A nanobody against a DUF5659 domain-containing protein

The starting design was a 126-residue nanobody, modelled with all three CDR loops against a DUF5659 domain-containing protein from Bacteroidota. All structures and binding effects here were computed, and none was observed experimentally.

Target: MKKFELVIGSPTDYEELVVYIRLDDINICLIQKEEGINRIKIEFFNEKEITLYLEEFLDVLSKAKNELLK

Starting nanobody: QVQLQESGGGLVQAGGSLTLSCAVSGLVQSLLALGWFRQAPGKEREFVAAIYMLRGRTYYTDSVKGRFTISRDNAKNTVFLQMNSLKPEDTAVYYCAALRNFDLRGEEKSEYYNYWGQGTQVTVSS

In silico complex, binder last:
């Protein structure tokens, strides 16, 4: 069964915490708010092609944003 | 399941150079950072350098800045530590390590690295 995982991190590259999104132990992307809460950005790990179910990814992005803004 | 194997250690005179390599295999796409640590006899393991997997940004402990360079060959899943202007104080066992999870700013904290190589000895003679 495929499982998304959220990982809260503070890599030194970023001034604020970021939220990594992982699927089945593979890093997909992170979200960050370096330019403010109205300009949240997503950064992809461009390691290989990925295919995602739209509704599952929208759901995980919503959860990741909630974690980012706590 | 990530395996790390270091190579390239040895004996070198002060002022010399040496390149360490770390072959990374297994679930490499789960990693957030790769790093080098070192441990001198009778001392605690200390951070040397790290490279982030997403942006490739690099970080160094102050004592090696300007002398050491960490880099990565993405095609071969290999991490390098180029060590120049070596000093006797750089003598240590050097460990390659891989970070999968943060809790805080973790690139310098060995306790956050999940996978470790067996180490390679670097000896710098006067």
């Amino acid at each position: 069964m495929k499982k998304f995982e959220l990982v809260i991190g503070s890599p030194t590259d970023y001034e604020e915490l970021v939220v990594y999104i992982r699927l089945d132990d593979i890093n997909i992307c992170l979200i960050q708010k370096e330019e403010g809460i109205n300009r949240i950005k997503i950064e992809f790990f461009n390691e290989k092609e990925i295919t995602l179910y739209l509704e599952e990814f929208l759901d995980v992005l919503s959860k990741a944003k909630n974690e980012l803004l706590k | 399941q990530v395996q790390l194997q270091e190579s390239g250690g040895g004996l070198v005179q002060a002022g010399g150079s040496l390149t360490l390599s770390c072959a990374v295999s297994g679930l490499v796409q789960s990693l957030l950072a790769l790093g080098w640590f070192r441990q001198a006899p009778g001392k605690e393991r200390e951070f040397v350098a790290a490279i982030y997997m997403l942006r490739g940004r690099t970080y160094y402990t102050d004592s090696v800045k300007g002398r050491f360079t960490i880099s990565r060959d993405n095609a071969k899943n290999t991490v390098f530590l180029q060590m120049n202007s070596l000093k006797p104080e750089d003598t240590a066992v050097y460990y390659c390590a891989a970070l999968r999870n943060f809790d805080l700013r973790g690139e310098e904290k060995s306790e956050y690295y999940n996978y470790w190589g067996q180490g390679t000895q670097v000896t710098v003679s006067s």

Numbering runs sequentially along each chain, without an antibody scheme. CDR1 lay along the target's strand residues I26 and N27. CDR2 reached the target's loop around D13 and Y14, along with its L30, E43 and F45. CDR3 stretched from the target's E5, R22 and D25 to its S10 and T12. Every change below is in the binder.

1. S30T, R57K and D103Y together were a probable impairment, as predicted. In CDR1, S30 had hydrogen-bonded to the target's R22 and N27 and rested against its D25. In CDR2, R57 had leaned on the target's D13, while CDR3's D103 had no lasting partner. The mutant could not be placed reliably, leaving the cause open.

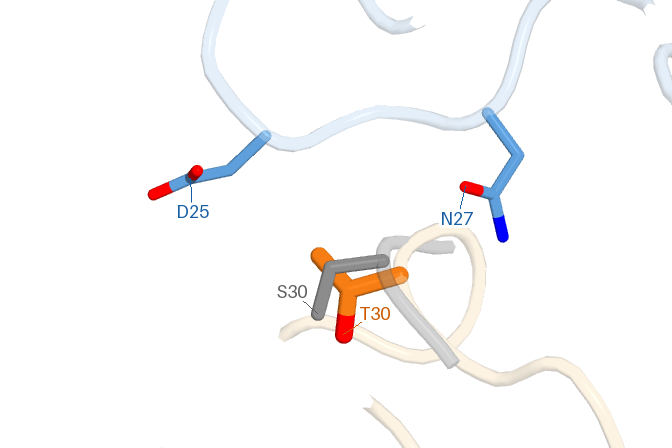
S30T beside target D25 and N27, with the old side chain gray, the new one orange and target residues blue, as in all the close-ups. Here and below, any dashes link polar atoms that lie close in one sampled model; the text goes by what most predictions agree on, which may be fewer bonds.

2. As for S30T, L31I and L104E, the binder ended up binding worse in the model. L31 had made a backbone hydrogen bond with target N27, and L104 had only grazed target S10. No dependable pose emerged. Threonine and isoleucine both branch next to the backbone, which may have constrained CDR1.

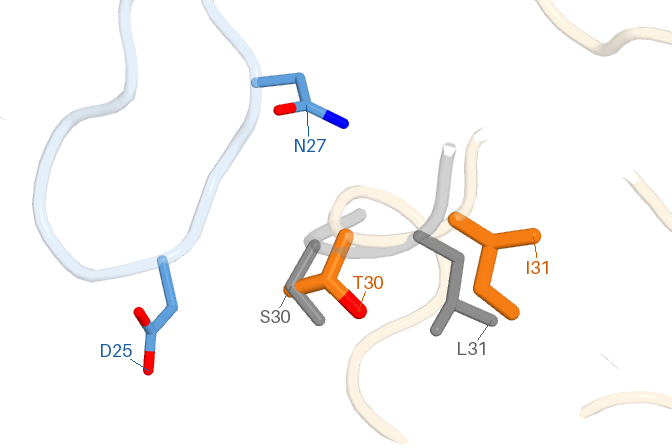
S30T and L31I with target D25 and N27.

3. For S30T with Y52L, predicted affinity declined from the running best. Y52 had covered target P11 and D13 and hydrogen-bonded to the T12 backbone, a bond leucine's side chain cannot make. The placement was again uncertain. S30T, common to every mutant so far, was a suspect but had not been tested alone.

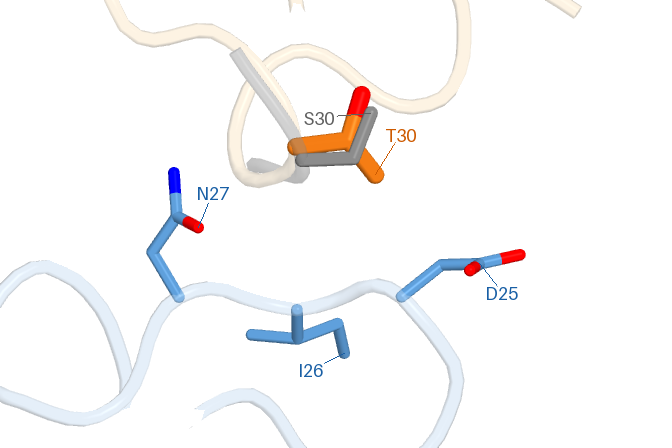
S30T with target D25, I26 and N27.

4. Against L31N, L32Y and R55D, the running best was predicted to be much the better binder. L31 had bonded to target N27, and L32 had nestled against target Y20. R55 had lain along the target's D13 and Y14 and formed a salt bridge with its E43. Aspartate would face like charges there, one plausible reason no convincing pose appeared.

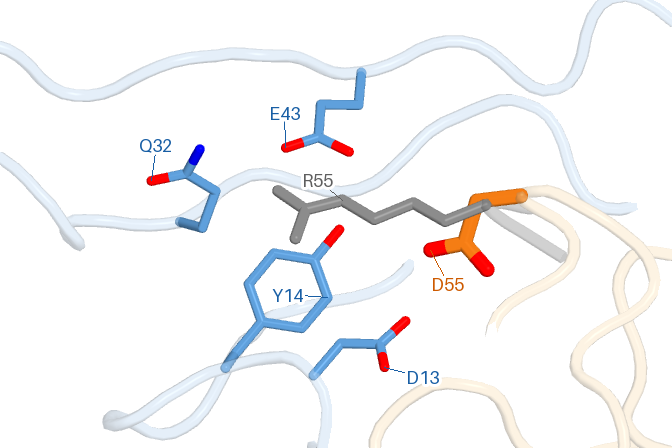
R55D laid onto the earlier design's pose, with target D13, Y14, Q32 and E43.

5. As far as predicted binding went, Y52R with L54I was neutral. R52 kept contact with target P11 and traded tyrosine's bond to T12 for a salt bridge with D13. I54 stayed on the target's hydrophobic L30 and F45 and also reached E43. Binder S30 lost its contacts with target R22 and D25, so gains and losses may have cancelled. The starting design stayed.

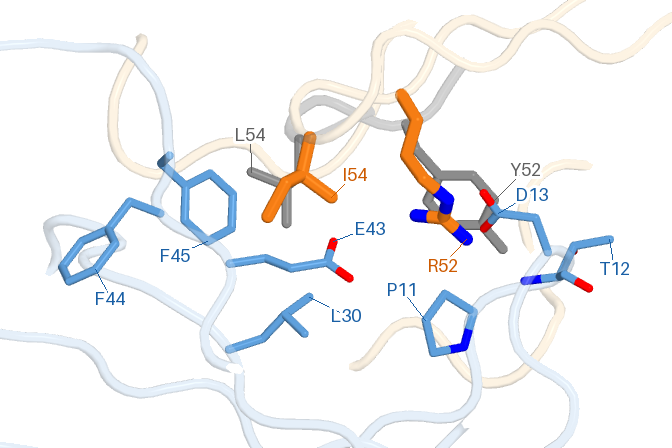
L54I and Y52R with target P11, T12, D13, L30, E43, F44 and F45.

6. With L31N, L54Y and Y59N, the modelled binder appeared to bind far less tightly, and its position was unresolved. Besides altering the residue bonded to target N27, this put a bulkier, more polar group at the target's L30 and F45. It also removed the Y59 ring, which had lain on target T12 and hydrogen-bonded to D13. Any of these could have mattered.

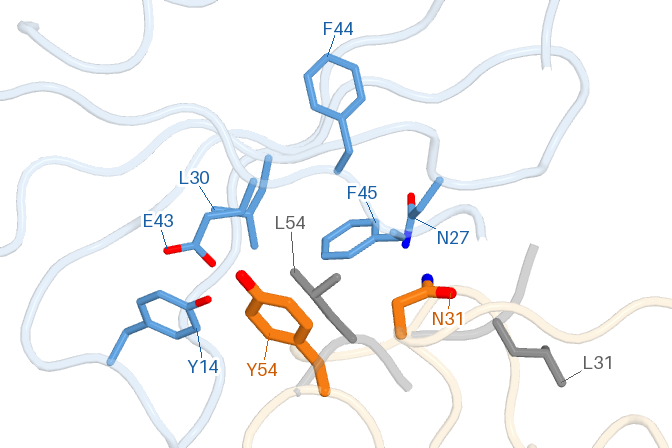
L54Y and L31N with target Y14, N27, L30, E43, F44 and F45.

7. L31I, Y52L and R57K came out as a large predicted improvement and became the running best. I31 kept the backbone bond to target N27, while L52 and K57 both rested on target D13. Binder L27 gained contact with target I26, and binder L32 with target F45. That extra hydrophobic packing may have helped, though L32 had also reached F45 in mutant 5. Each change had earlier lost in company with S30T, deepening the suspicion of threonine.

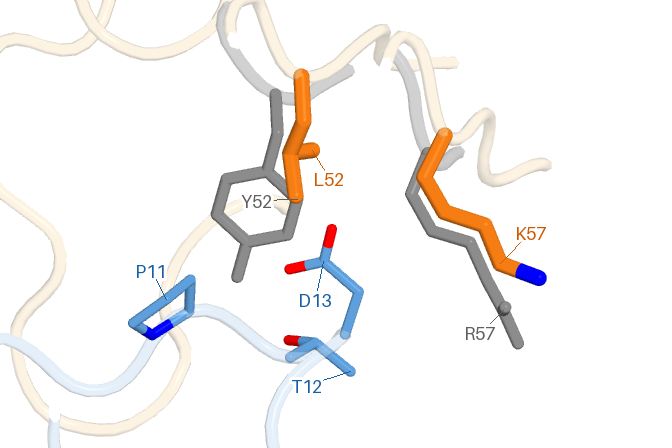
Y52L and R57K with target P11, T12 and D13.

8. As for D103Y and E108S, the binder was computed to bind better, and both were carried forward. Neither CDR3 position held the target steadily before or after, but binder R105 gained a backbone-to-backbone bond with target S10 and contact with T12. The benefit may have been indirect, through loop shape or less negative charge near an acidic target.

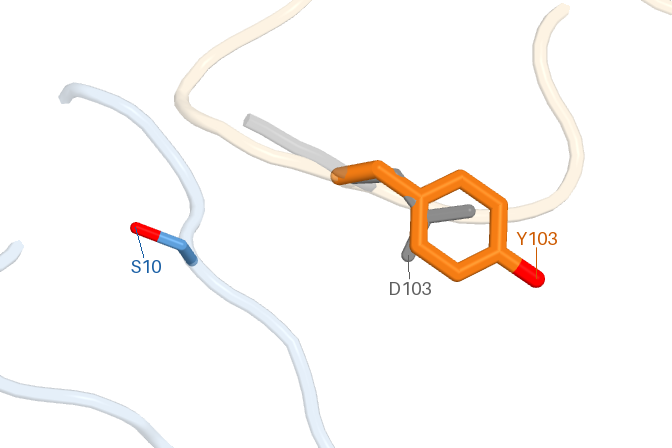
D103Y with target S10.

9. For L54D, N101A and F102Y, predicted affinity fell far below the running best, with no trustworthy pose. L54D placed a charge at the target's greasy L30 and F45, and N101A removed the amide that had bonded to target R22. F102, which gained a hydroxyl, had sat on target S10 and P11. The first two looked costlier chemically, but neither was isolated.

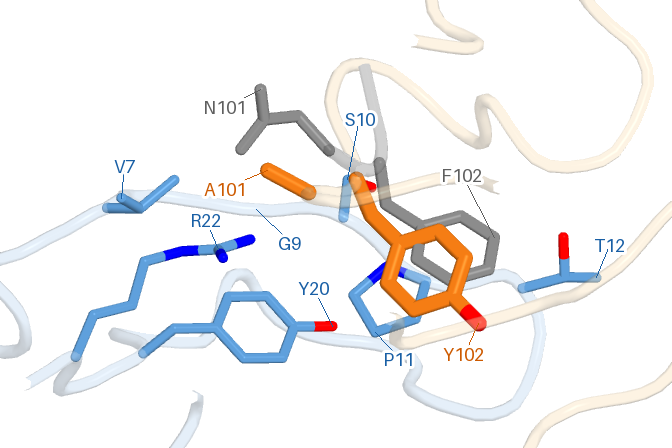
F102Y and N101A with target V7, G9, S10, P11, T12, Y20 and R22.

10. With M53L, F102I and L104E, the running best was outperformed in the prediction and replaced. The smaller I102 preserved the backbone pairing with target S10 and the packing on P11. L53 had no steady partner, and E104 merely brushed target S10. Binder R100 regained packing against target R22, and E107 added a bond to the target's T12 backbone, suggesting a better-seated CDR3.

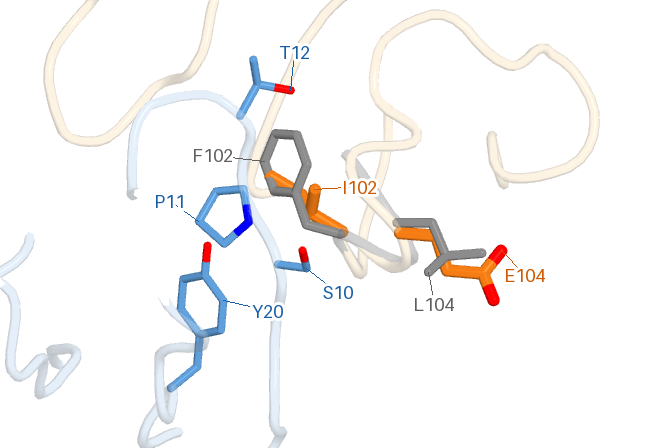
F102I and L104E with target S10, P11, T12 and Y20.

11. For predicted binding, S30T, Y103H and E107T were strongly detrimental. T30 still touched target D25, and position 103 remained peripheral. E107 had hydrogen-bonded to target T12 and its backbone, whereas the shorter threonine hardly reached it. Binder R100 also lost its salt bridge to target E5, so the damage may have lain largely in CDR3.

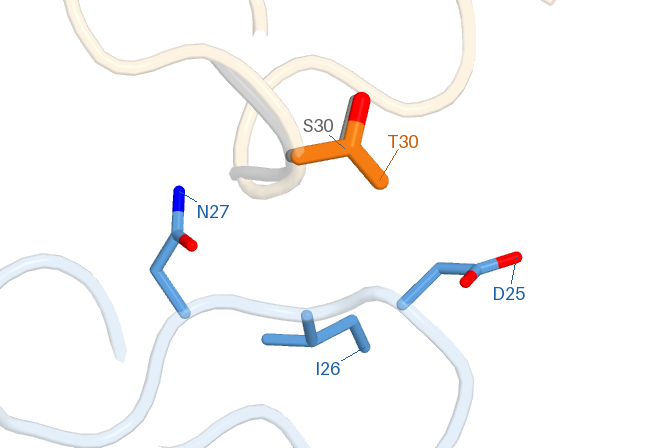
S30T with target D25, I26 and N27.

12. With V28I, L52A and I102F, the binder appeared to bind less tightly in the model. Position 28 stayed clear of the target, and F102 kept its hold on target S10 and P11. Alanine, however, no longer reached target D13, and binder R100 lost its bridge to target E5. New backbone bonds to target S10 apparently did not compensate.

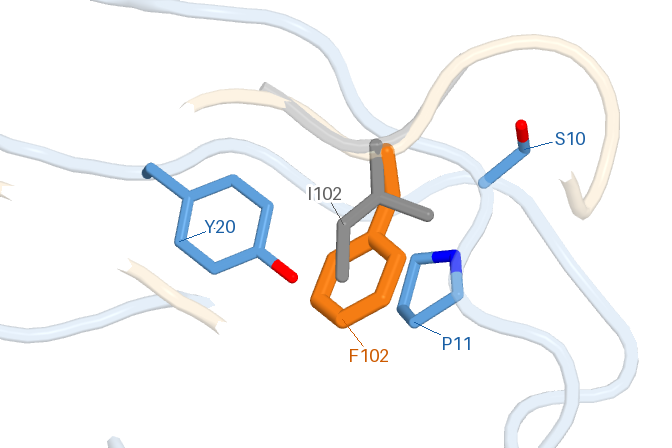
I102F with target S10, P11 and Y20.

13. L32R, L52Y and R55F amounted to a severe predicted impairment, without a settled pose. L32R put a charge where leucine had packed against target Y20 and F45, and L52Y restored the original ring beside target D13. Phenylalanine could supply neither R55's hydrogen bonds to target D13 and Y14 nor its bridge to E43.

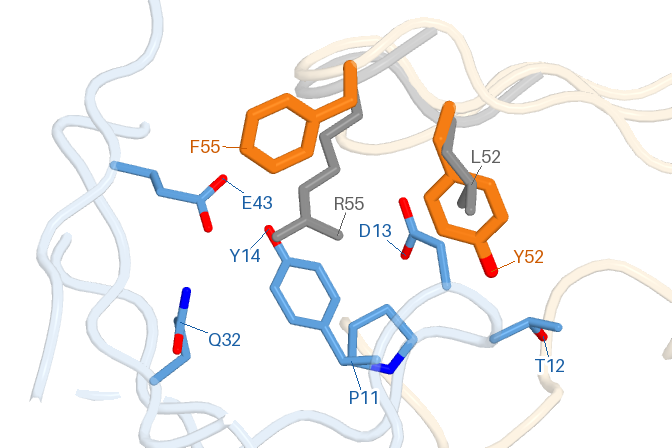
R55F and L52Y laid onto the earlier design's pose, with target P11, T12, D13, Y14, Q32 and E43.

14. As for N101G, R105Y and E107D, the binder was expected to bind much worse, and no clear placement emerged. R105 had hydrogen-bonded to the backbone of target P11, T12, Y14 and E15, a network suited to arginine's many donors. Glycine also dropped the amide that met target R22, and aspartate shortened the reach toward target T12.

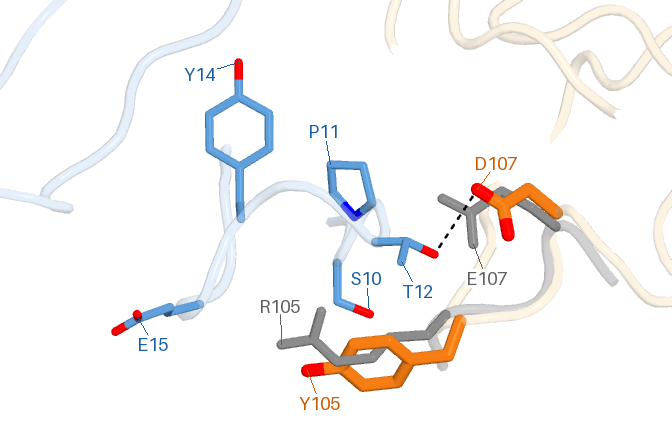
R105Y and E107D with target S10, P11, T12, Y14 and E15.

15. For L52F with R105Y, computed affinity declined from the running best. F52 spread over target P11, T12 and D13, more than leucine had covered. But Y105 only skimmed target T12, losing arginine's backbone network, and binder E107 loosened its grip on T12. The added packing seemingly could not replace those bonds.

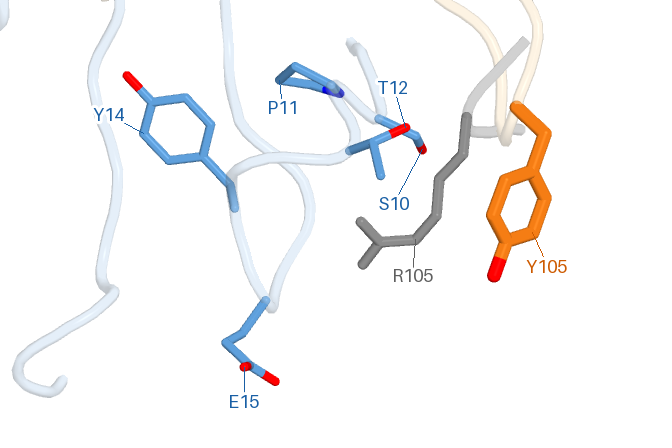
R105Y with target S10, P11, T12, Y14 and E15.

16. Faced with R55M, Y103I and R105N, the running best remained by far the better predicted binder. Y103 had been marginal, but both arginines had bonded to the target's loop around Y14. Methionine lacks the charge to pair with target E43, and asparagine lacks arginine's reach, which may explain the absence of a reliable pose.

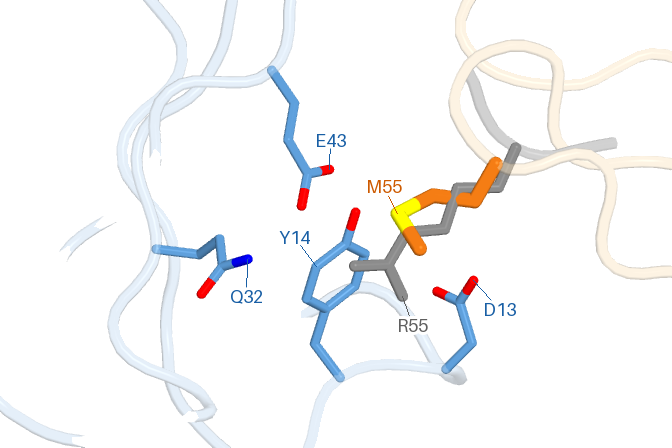
R55M with target D13, Y14, Q32 and E43.

17. L52R, N101H and I102F were highly detrimental to modelled binding. R52 gained a salt bridge with target D13 and a bond to Y20. Yet H101 lost the link to target R22, and F102 left target S10 and P11 for Y20. The bridges from binder R100 to target E5 and from framework R72 to target E47 also vanished, suggesting a wider shift.

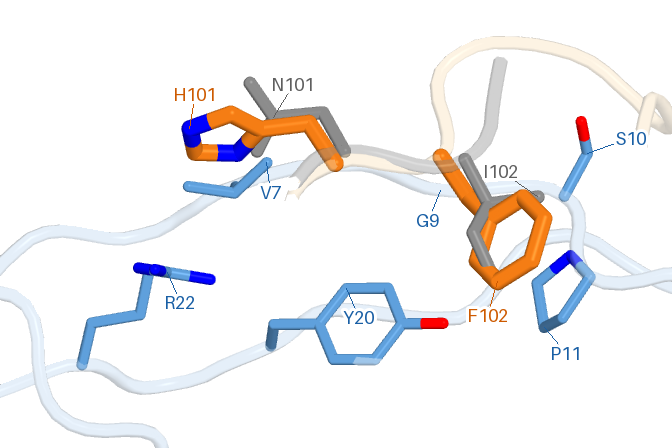
I102F and N101H with target V7, G9, S10, P11, Y20 and R22.

18. With Y103E and E104D, the binder appeared to bind about as tightly in the model, and the running best stayed. E103 scarcely met the target, much like the tyrosine, while D104 gained a backbone bond to target S10. These positions seemed tolerant, which also argued against a simple charge explanation for mutant 8.

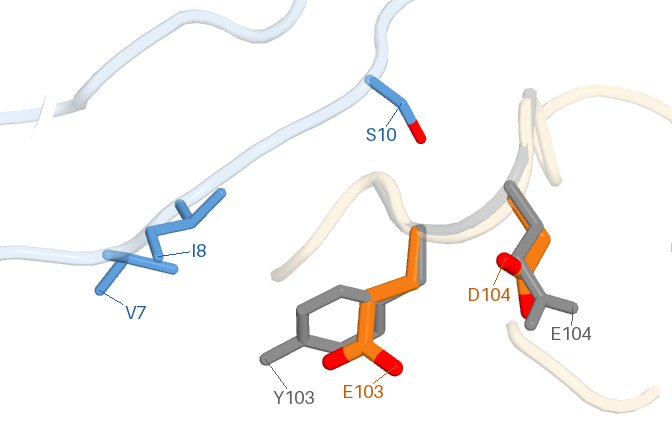
Y103E and E104D with target V7, I8 and S10.

19. S30N, R55K and R100S produced a large predicted impairment and no credible pose. S30 had rested on target D25, and serine at 100 could not reproduce arginine's bridges to target E5 and D25. Lysine kept the charge at 55 but offered fewer hydrogen-bond donors to target D13 and Y14. Their separate costs remained unknown.

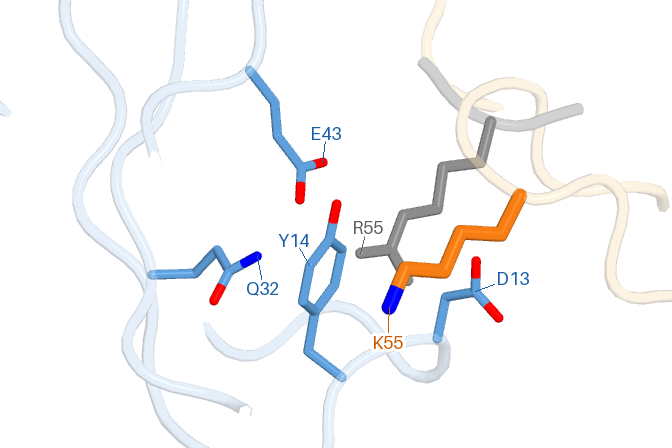
R55K with target D13, Y14, Q32 and E43.

The overall best was mutant 10, carrying L31I, Y52L, M53L, R57K, F102I, D103Y, L104E and E108S. It was predicted to bind far better than the starting design, with a confidently modelled interface.

Final nanobody: QVQLQESGGGLVQAGGSLTLSCAVSGLVQSILALGWFRQAPGKEREFVAAILLLRGKTYYTDSVKGRFTISRDNAKNTVFLQMNSLKPEDTAVYYCAALRNIYERGESKSEYYNYWGQGTQVTVSS

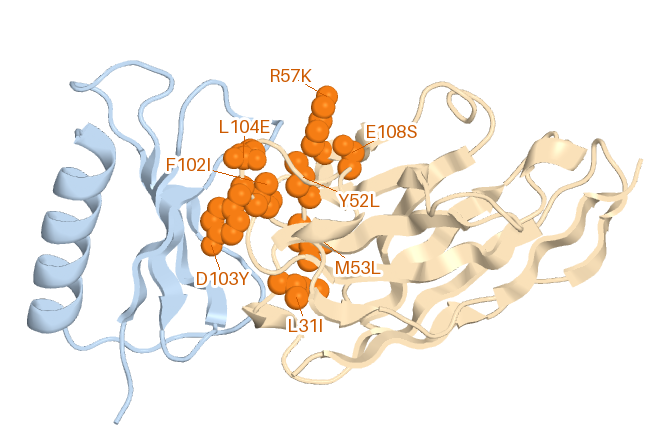
The final complex, with the target pale blue, the binder pale orange and side chains that differ from the start as orange spheres.

What did this target want? Changes always came in groups, so each preference is an inference. The predictions favored arginine at binder 55 and 100, facing the target's acidic E43, E5 and D25, and at 105, bonding to the backbone of its P11 to E15 loop. They favored asparagine at 101 for target R22, and glutamate at 107 and tyrosine at 59 for target T12. Aliphatic side chains suited binder 32 and 54, against target Y20, L30 and F45, and also binder 52 and 102, against target D13 and P11. Backbone bonds from binder Q29 and I31 to target N27 held CDR1, while binder 103 and 104 allowed variety.

The predictions argued against replacing those arginines or N101, shortening E107, putting charge at 32 or 54, or exchanging S30 for threonine or asparagine.